# Tuning an antibody against a STAS domain from Aquimarina

The surface this antibody covers is a patch of helix, loop and strand on a STAS domain-containing protein from Aquimarina. Arginines project from a helix, glutamates lie nearby, and a valine and several aromatic rings offer places for close packing.

Target sequence: MELEINNVNGKIEVIGDFTSQNVHKVKEHFNYLLDHYEEVVMCLNKVKRIDEKALPVLKKIYTKAQRRSKVLFILGISNKIVFKFLKRNKLTHIYRNDY

Starting antibody Fv: VH: QVQLQESGPGLVKPSETLSLTCTVSGGLILGQGDSLGWIRQPPGKGLEWIGSIYYSGEIDYNPSLKSRVTISVDTSKNQFSLKMNSMTAADTAVYYCARQEITVIRERGGRRRVQKSYWGQGTLVTVSS VL: QSALTQPPSVSGAPGQRVAISCTGSSANLGAGNDVHWYQQLPRTAPKLLIYGSSKRPSGVPDRFSGSQSGTSASLVITGLQPEDEADYFCQSWDDSRDMKVFGTGTKVTVL

Antibody residues are marked HC (heavy chain) or LC (light chain) and numbered sequentially along each chain; unmarked residues belong to the target. Each design is made from, and compared with, the best one so far, called the template. All structures and outcomes here come from computation, and none has been checked in the lab.

## 1. What do HC S35V, Y54R, E58A and R111S do together?

Prediction: This design is expected to bind far worse, and the template stays.

In the template's CDR-H2, HC Tyr54 lies against Thr63, Gln66 and Arg67, and HC Glu58 hydrogen-bonds to Thr63. In CDR-H3, HC Arg111 forms a salt bridge with Glu39 and rests on Phe73 and Tyr99. HC Ser35 has no steady contact. The variant cannot be placed reliably, but losing that bridge and adding positive charge near Arg67 are plausible costs.

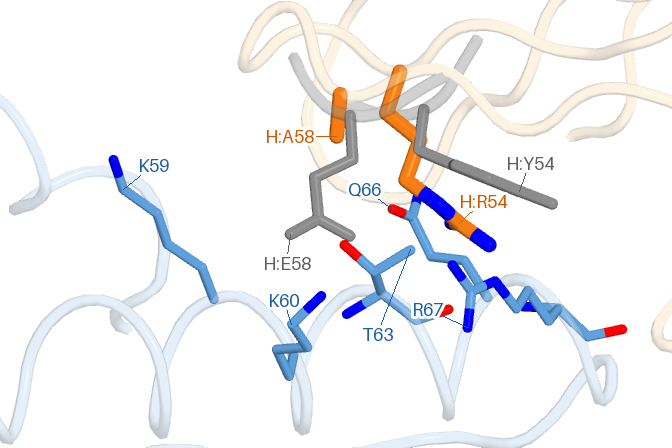
HC Y54R and E58A near Thr63, Gln66 and Arg67, overlaid on the template's pose, with old side chains gray, new ones orange and target residues blue. Here and below, any dashes link polar atoms that lie close in one sampled model; some don't hold up in repeat predictions, and the text doesn't count them.

## 2. How does the pair HC Y55F and Q100R fare?

Prediction: Modelled binding is about the same, so neither is kept.

In CDR-H2, HC Phe55 only brushes Tyr62 and His93, where tyrosine sat snugly. In CDR-H3, the longer HC Arg100 keeps the hydrogen bond to Ser69 and also bonds to Gln66, including its backbone. Gains and losses may cancel.

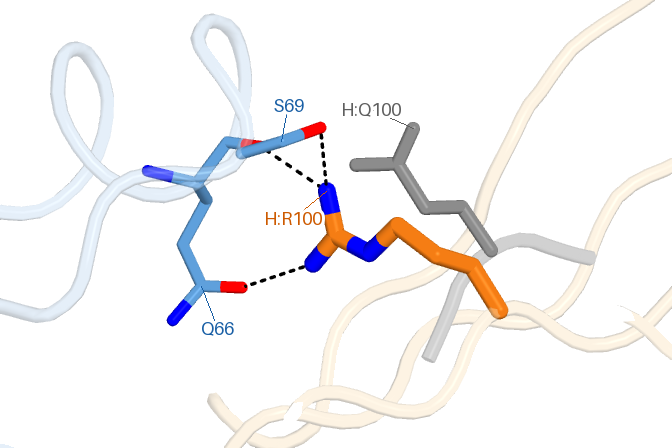
HC Q100R beside Gln66 and Ser69.

## 3. What about HC S56D with I102V?

Prediction: The pair is predicted to bind better and becomes the template.

HC Ser56 in CDR-H2 touched Tyr62 and hydrogen-bonded to Thr63. Aspartate bonds to Gln66 instead, whose amide is a natural donor for a carboxylate, and nestles against both Tyr62 and His93. HC Gln32 gains a hydrogen bond to Tyr62, while HC Tyr55 loosens from His93. HC Val102 in CDR-H3 meets Ser69 as isoleucine did. The aspartate is the likelier contributor, though it is not tested alone.

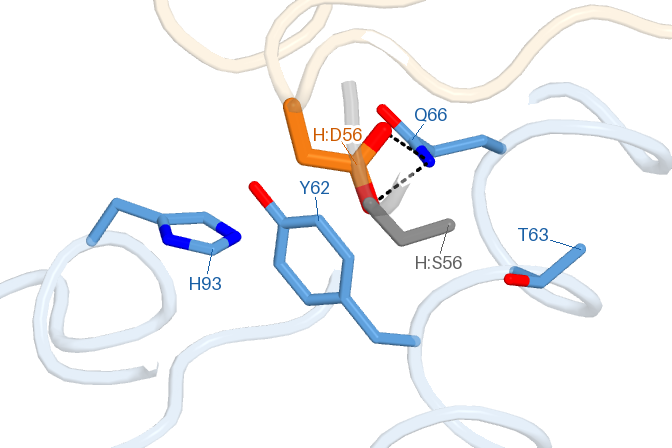
HC S56D among Tyr62, Thr63, Gln66 and His93.

## 4. What follows from HC Y55K and D60W plus LC G32P and D95E?

Prediction: Computed binding is far worse, and all are dropped.

The template pairs HC Asp60 (CDR-H2) with Arg67 and LC Asp95 (CDR-L3) with Arg68. HC Tyr55 grazes the helical face, and LC Gly32 (CDR-L1) grazes Asp35. No dependable structure emerges for the variant. Tryptophan cannot form a salt bridge and proline restricts a loop, so either could contribute.

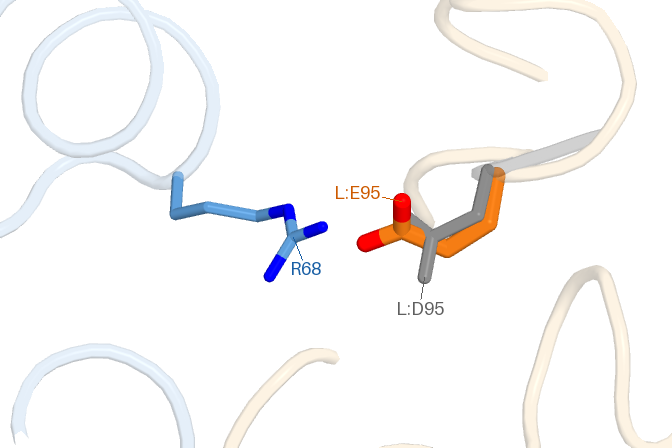
LC D95E near Arg68, overlaid on the template's pose.

## 5. What happens with HC R111H and Q115T?

Prediction: The design is predicted to bind far worse and is set aside.

Both positions lie in CDR-H3. HC Arg111 bridges to Glu39 and leans on Tyr99, whereas HC Gln115 only skims Ser69. The new binding mode is uncertain, but histidine, shorter and mostly uncharged, is probably a poor stand-in for arginine.

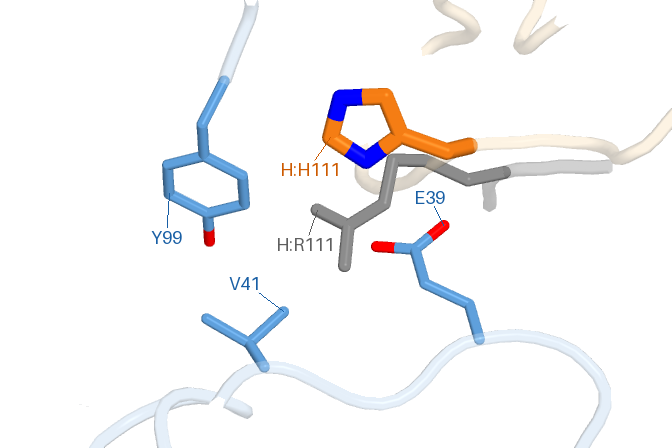
HC R111H with Glu39, Val41 and Tyr99.

## 6. How do HC G33Q and R111K compare with the template?

Prediction: Far worse binding is expected, leaving the template unchanged.

HC Gly33 in CDR-H1 makes only glancing contact with Arg96, and the model cannot settle on a placement for the variant. Lysine keeps the charge of HC Arg111 but lacks its flat guanidinium group. Charge alone may be insufficient beside Glu39 and Tyr99, although losing the flexible glycine could also explain the result.

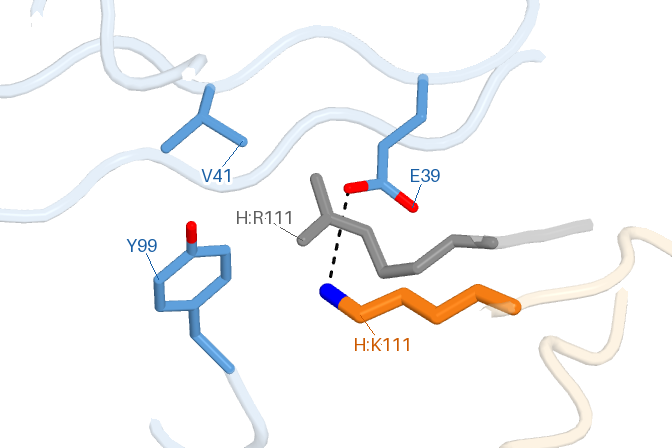
HC R111K with Glu39, Val41 and Tyr99.

## 7. What is the effect of HC R113W with LC G32R?

Prediction: This pair is predicted to bind worse and is not carried forward.

HC Arg113 in CDR-H3 lies along Glu38 and Val71 and hydrogen-bonds to the Ser69 backbone. Tryptophan shifts toward the strands, bonding to Glu39 and covering Val71 and Phe73. LC Arg32 reaches Asp35 and His36. The added packing may not repay the lost backbone bond and positive charge near Glu38.

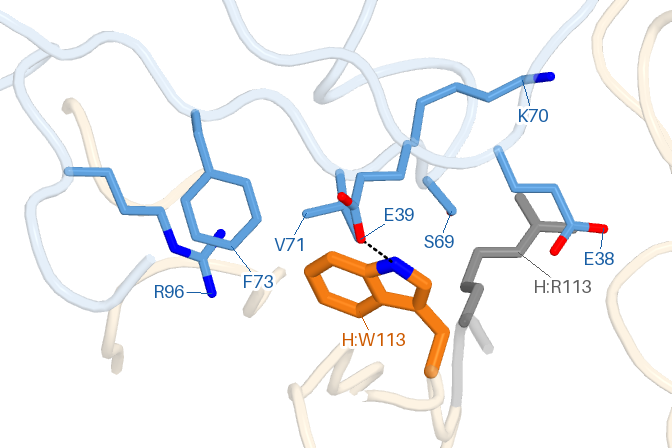
HC R113W near Glu38, Glu39, Ser69, Val71 and Phe73.

## 8. What comes of HC Y55F, Q100R and R106I with LC D98E?

Prediction: Predicted binding is better, and the whole set enters the template.

HC Arg100 adds a hydrogen bond to the Gln66 backbone and fits more closely against Ser69 than glutamine did. HC Phe55 stays as loosely engaged as tyrosine, and HC position 106 in CDR-H3 has no steady contact before or after. In CDR-L3, LC Glu98 gives up the aspartate's salt bridge with Arg67. Since HC Y55F and Q100R were neutral in design 2, the other substitutions or the newer template may matter; the contacts do not settle which.

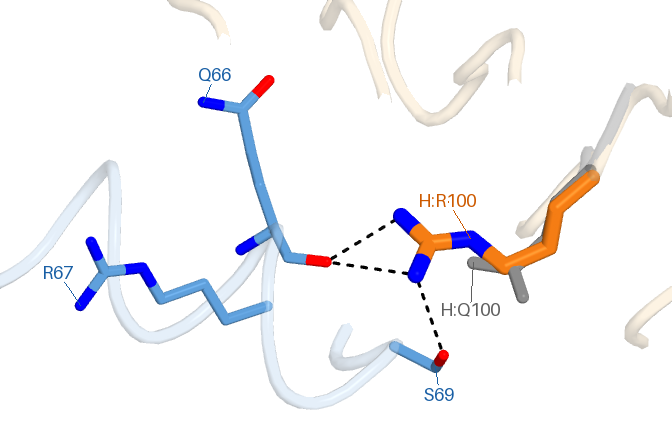
HC Q100R beside Gln66, Arg67 and Ser69.

## 9. Where do HC Q32M and R111H plus LC G32E and K55I lead?

Prediction: They lead to far worse computed binding and are discarded.

HC Gln32 in CDR-H1 hydrogen-bonds to Tyr62 and the His93 backbone, which methionine's side chain cannot reproduce. LC Lys55 in CDR-L2 pairs with Glu38, and HC Arg111 with Glu39. The substitutions remove both positive charges and put a glutamate near Asp35, which probably suits this acidic region poorly. The resulting complex is too uncertain to inspect.

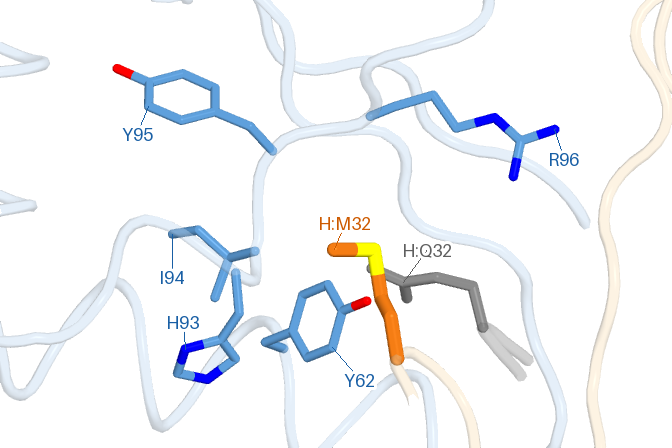
HC Q32M near Tyr62, His93, Tyr95 and Arg96.

## 10. How does HC E58L with LC D95N turn out?

Prediction: The design is expected to bind better and takes over as the template.

HC Glu58 no longer has a steady partner, whereas leucine settles against Thr63, whose methyl group suits a nonpolar neighbour. LC Asn95 loses the salt bridge to Arg68 and retains only light contact. Meanwhile, HC Tyr54 gains packing with Arg67, and LC Trp93 with Arg68. Closer packing may outweigh an exposed charge pair, though the substitutions cannot be credited separately.

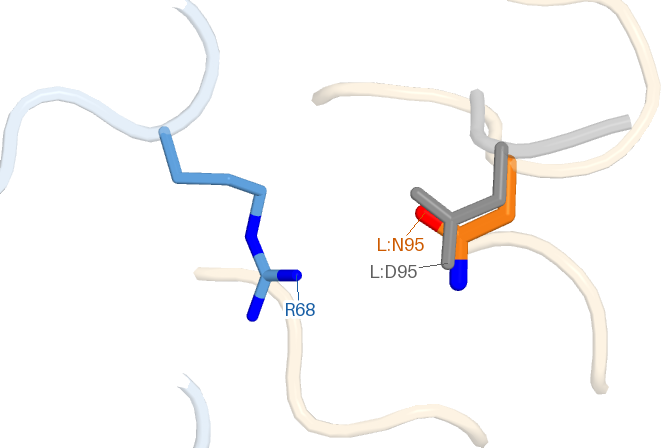
LC D95N beside Arg68.

## 11. What do HC Q32R, L58Y and R111P do alongside LC G32M?

Prediction: The combination is predicted to bind far worse, so the template holds.

HC Pro111 loses the Glu39 salt bridge and the Tyr99 contact, and HC Val104 also parts from Glu39. HC Arg32 bonds to the His93 and Tyr95 backbones but lets go of Tyr62. HC Tyr58 still meets Thr63, and LC Met32 reaches His36. The loss of HC Arg111 is again a leading suspect.

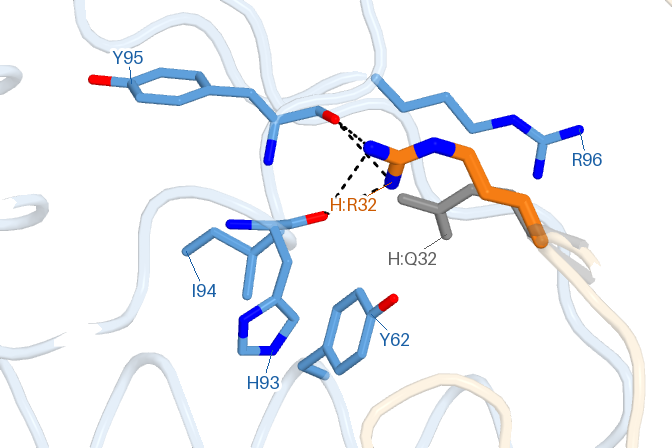
HC Q32R near Tyr62, His93, Tyr95 and Arg96.

## 12. What changes with LC D34R and K100Q?

Prediction: Modelled binding is far worse, and both are left behind.

LC Asp34 in CDR-L1 only skirts Arg68 and Lys70. Arginine gains a salt bridge with Glu38 and a hydrogen bond to the His36 backbone, but brings positive charge close to Lys70. The heavy chain also loses contacts with Arg96, Glu39 and the Gln66 backbone, suggesting that local gains disturb the wider fit. LC position 100 in CDR-L3 has no steady contact either way.

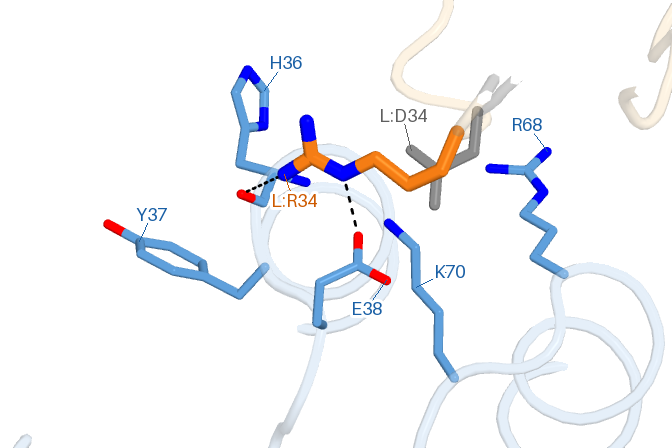
LC D34R among His36, Glu38, Arg68 and Lys70.

## 13. How does HC F55Y fare with LC N33G?

Prediction: This design is predicted to bind far worse and goes no further.

LC Asn33 in CDR-L1 hydrogen-bonds to Arg68 and sits against it; glycine does neither. HC Tyr55 regains contact with His93 and HC Gln115 bonds to the Ser69 backbone, but HC Arg100 loses Gln66 and Ser69. Because earlier templates tolerated the tyrosine, losing the asparagine seems the likelier cause.

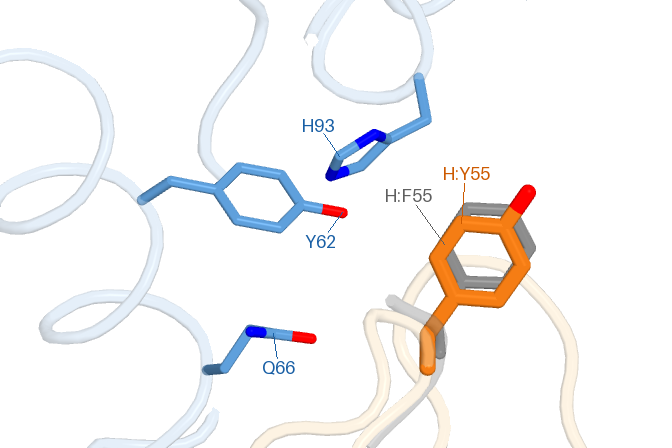
HC F55Y near Tyr62, Gln66 and His93.

## 14. What about LC D34R with V35A?

Prediction: Expected binding is far worse, and the template remains.

LC Val35 has no steady target contact but may support CDR-L1. The model offers no trustworthy arrangement for the variant. As in design 12, arginine replaces an aspartate near Arg68 and Lys70, so charge repulsion is a possible shared cause.

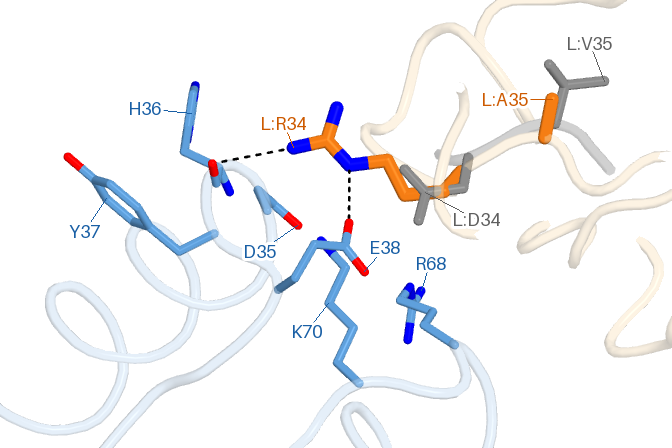
LC D34R and V35A near Asp35, Glu38, Arg68 and Lys70.

## 15. What results from HC G31T and LC S54T?

Prediction: Computed binding is essentially unchanged, and neither is adopted.

These CDR-H1 and CDR-L2 positions make no lasting target contact before or after, which probably explains why threonine is tolerated.

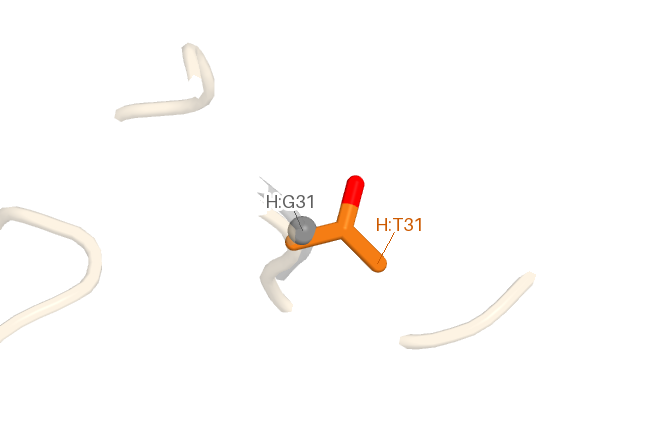
HC G31T, with no target residue close enough to be drawn.

## 16. How do HC Y54R, L58F and V104I behave with LC G32H?

Prediction: The set is predicted to bind far worse and is not retained.

In the template, HC Tyr54 rests on Gln66 and Arg67, HC Leu58 on Thr63, and HC Val104 in CDR-H3 on Glu39 and Val71. LC Gly32 just reaches Asp35 and Arg68. The variant's position is unresolved. As in design 1, arginine near Arg67 may be repelled, and the other, bulkier side chains could crowd the interface.

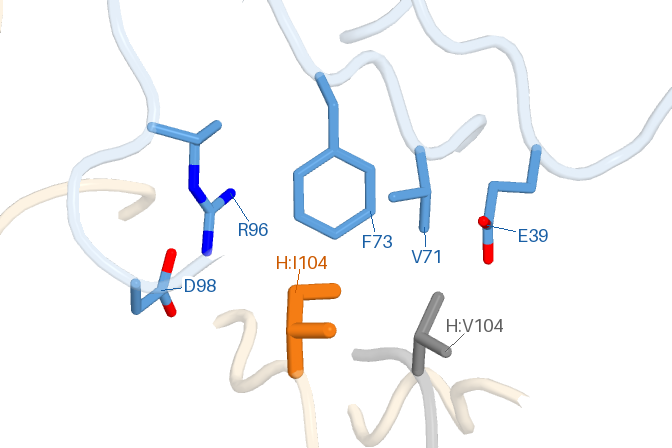
HC V104I near Glu39, Val71 and Phe73.

## What this target wants from a binder

Design 10 is the overall best, with a confidently modelled interface and far better predicted binding than the start. It carries HC Y55F, S56D, E58L, Q100R, I102V and R106I, plus LC D95N and D98E.

Final sequence: VH: QVQLQESGPGLVKPSETLSLTCTVSGGLILGQGDSLGWIRQPPGKGLEWIGSIYFDGLIDYNPSLKSRVTISVDTSKNQFSLKMNSMTAADTAVYYCARREVTVIIERGGRRRVQKSYWGQGTLVTVSS VL: QSALTQPPSVSGAPGQRVAISCTGSSANLGAGNDVHWYQQLPRTAPKLLIYGSSKRPSGVPDRFSGSQSGTSASLVITGLQPEDEADYFCQSWDNSREMKVFGTGTKVTVL

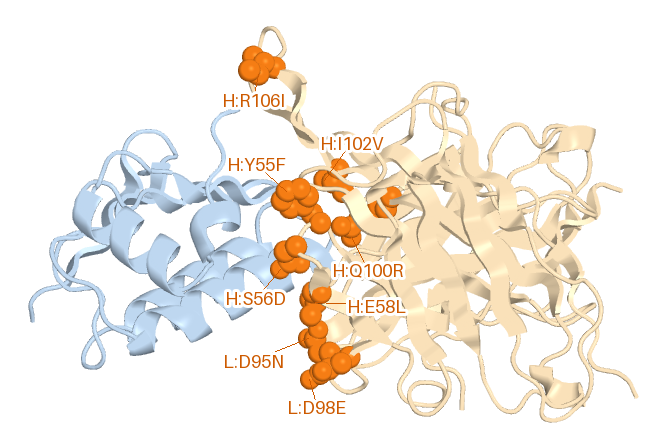
The final complex, with the target pale blue, the antibody pale orange and side chains that differ from the start as orange spheres.

Along the helical face, the predictions favor aromatic HC Tyr54 and LC Trp93 against Arg67 and Arg68, acidic HC Asp60 paired with Arg67, and nonpolar HC Leu58 at Thr63. Hydrogen bonding comes from HC Gln32 at Tyr62 and His93, HC Asp56 at Gln66, HC Arg100 at Gln66 and Ser69, and LC Asn33 at Arg68.

At Glu38 and Glu39, they favor positive partners: HC Arg111, HC Arg113 and LC Lys55. Compact HC Val102 and Val104 cover Ser69 and Val71.

The predictions discourage replacing HC Arg111, even with lysine, replacing LC Gly32, or putting arginine at HC 54 or LC 34, near the target's own positive charges. Every design that does so is predicted to bind worse, though always with other substitutions present, so these are recurring patterns rather than isolated effects.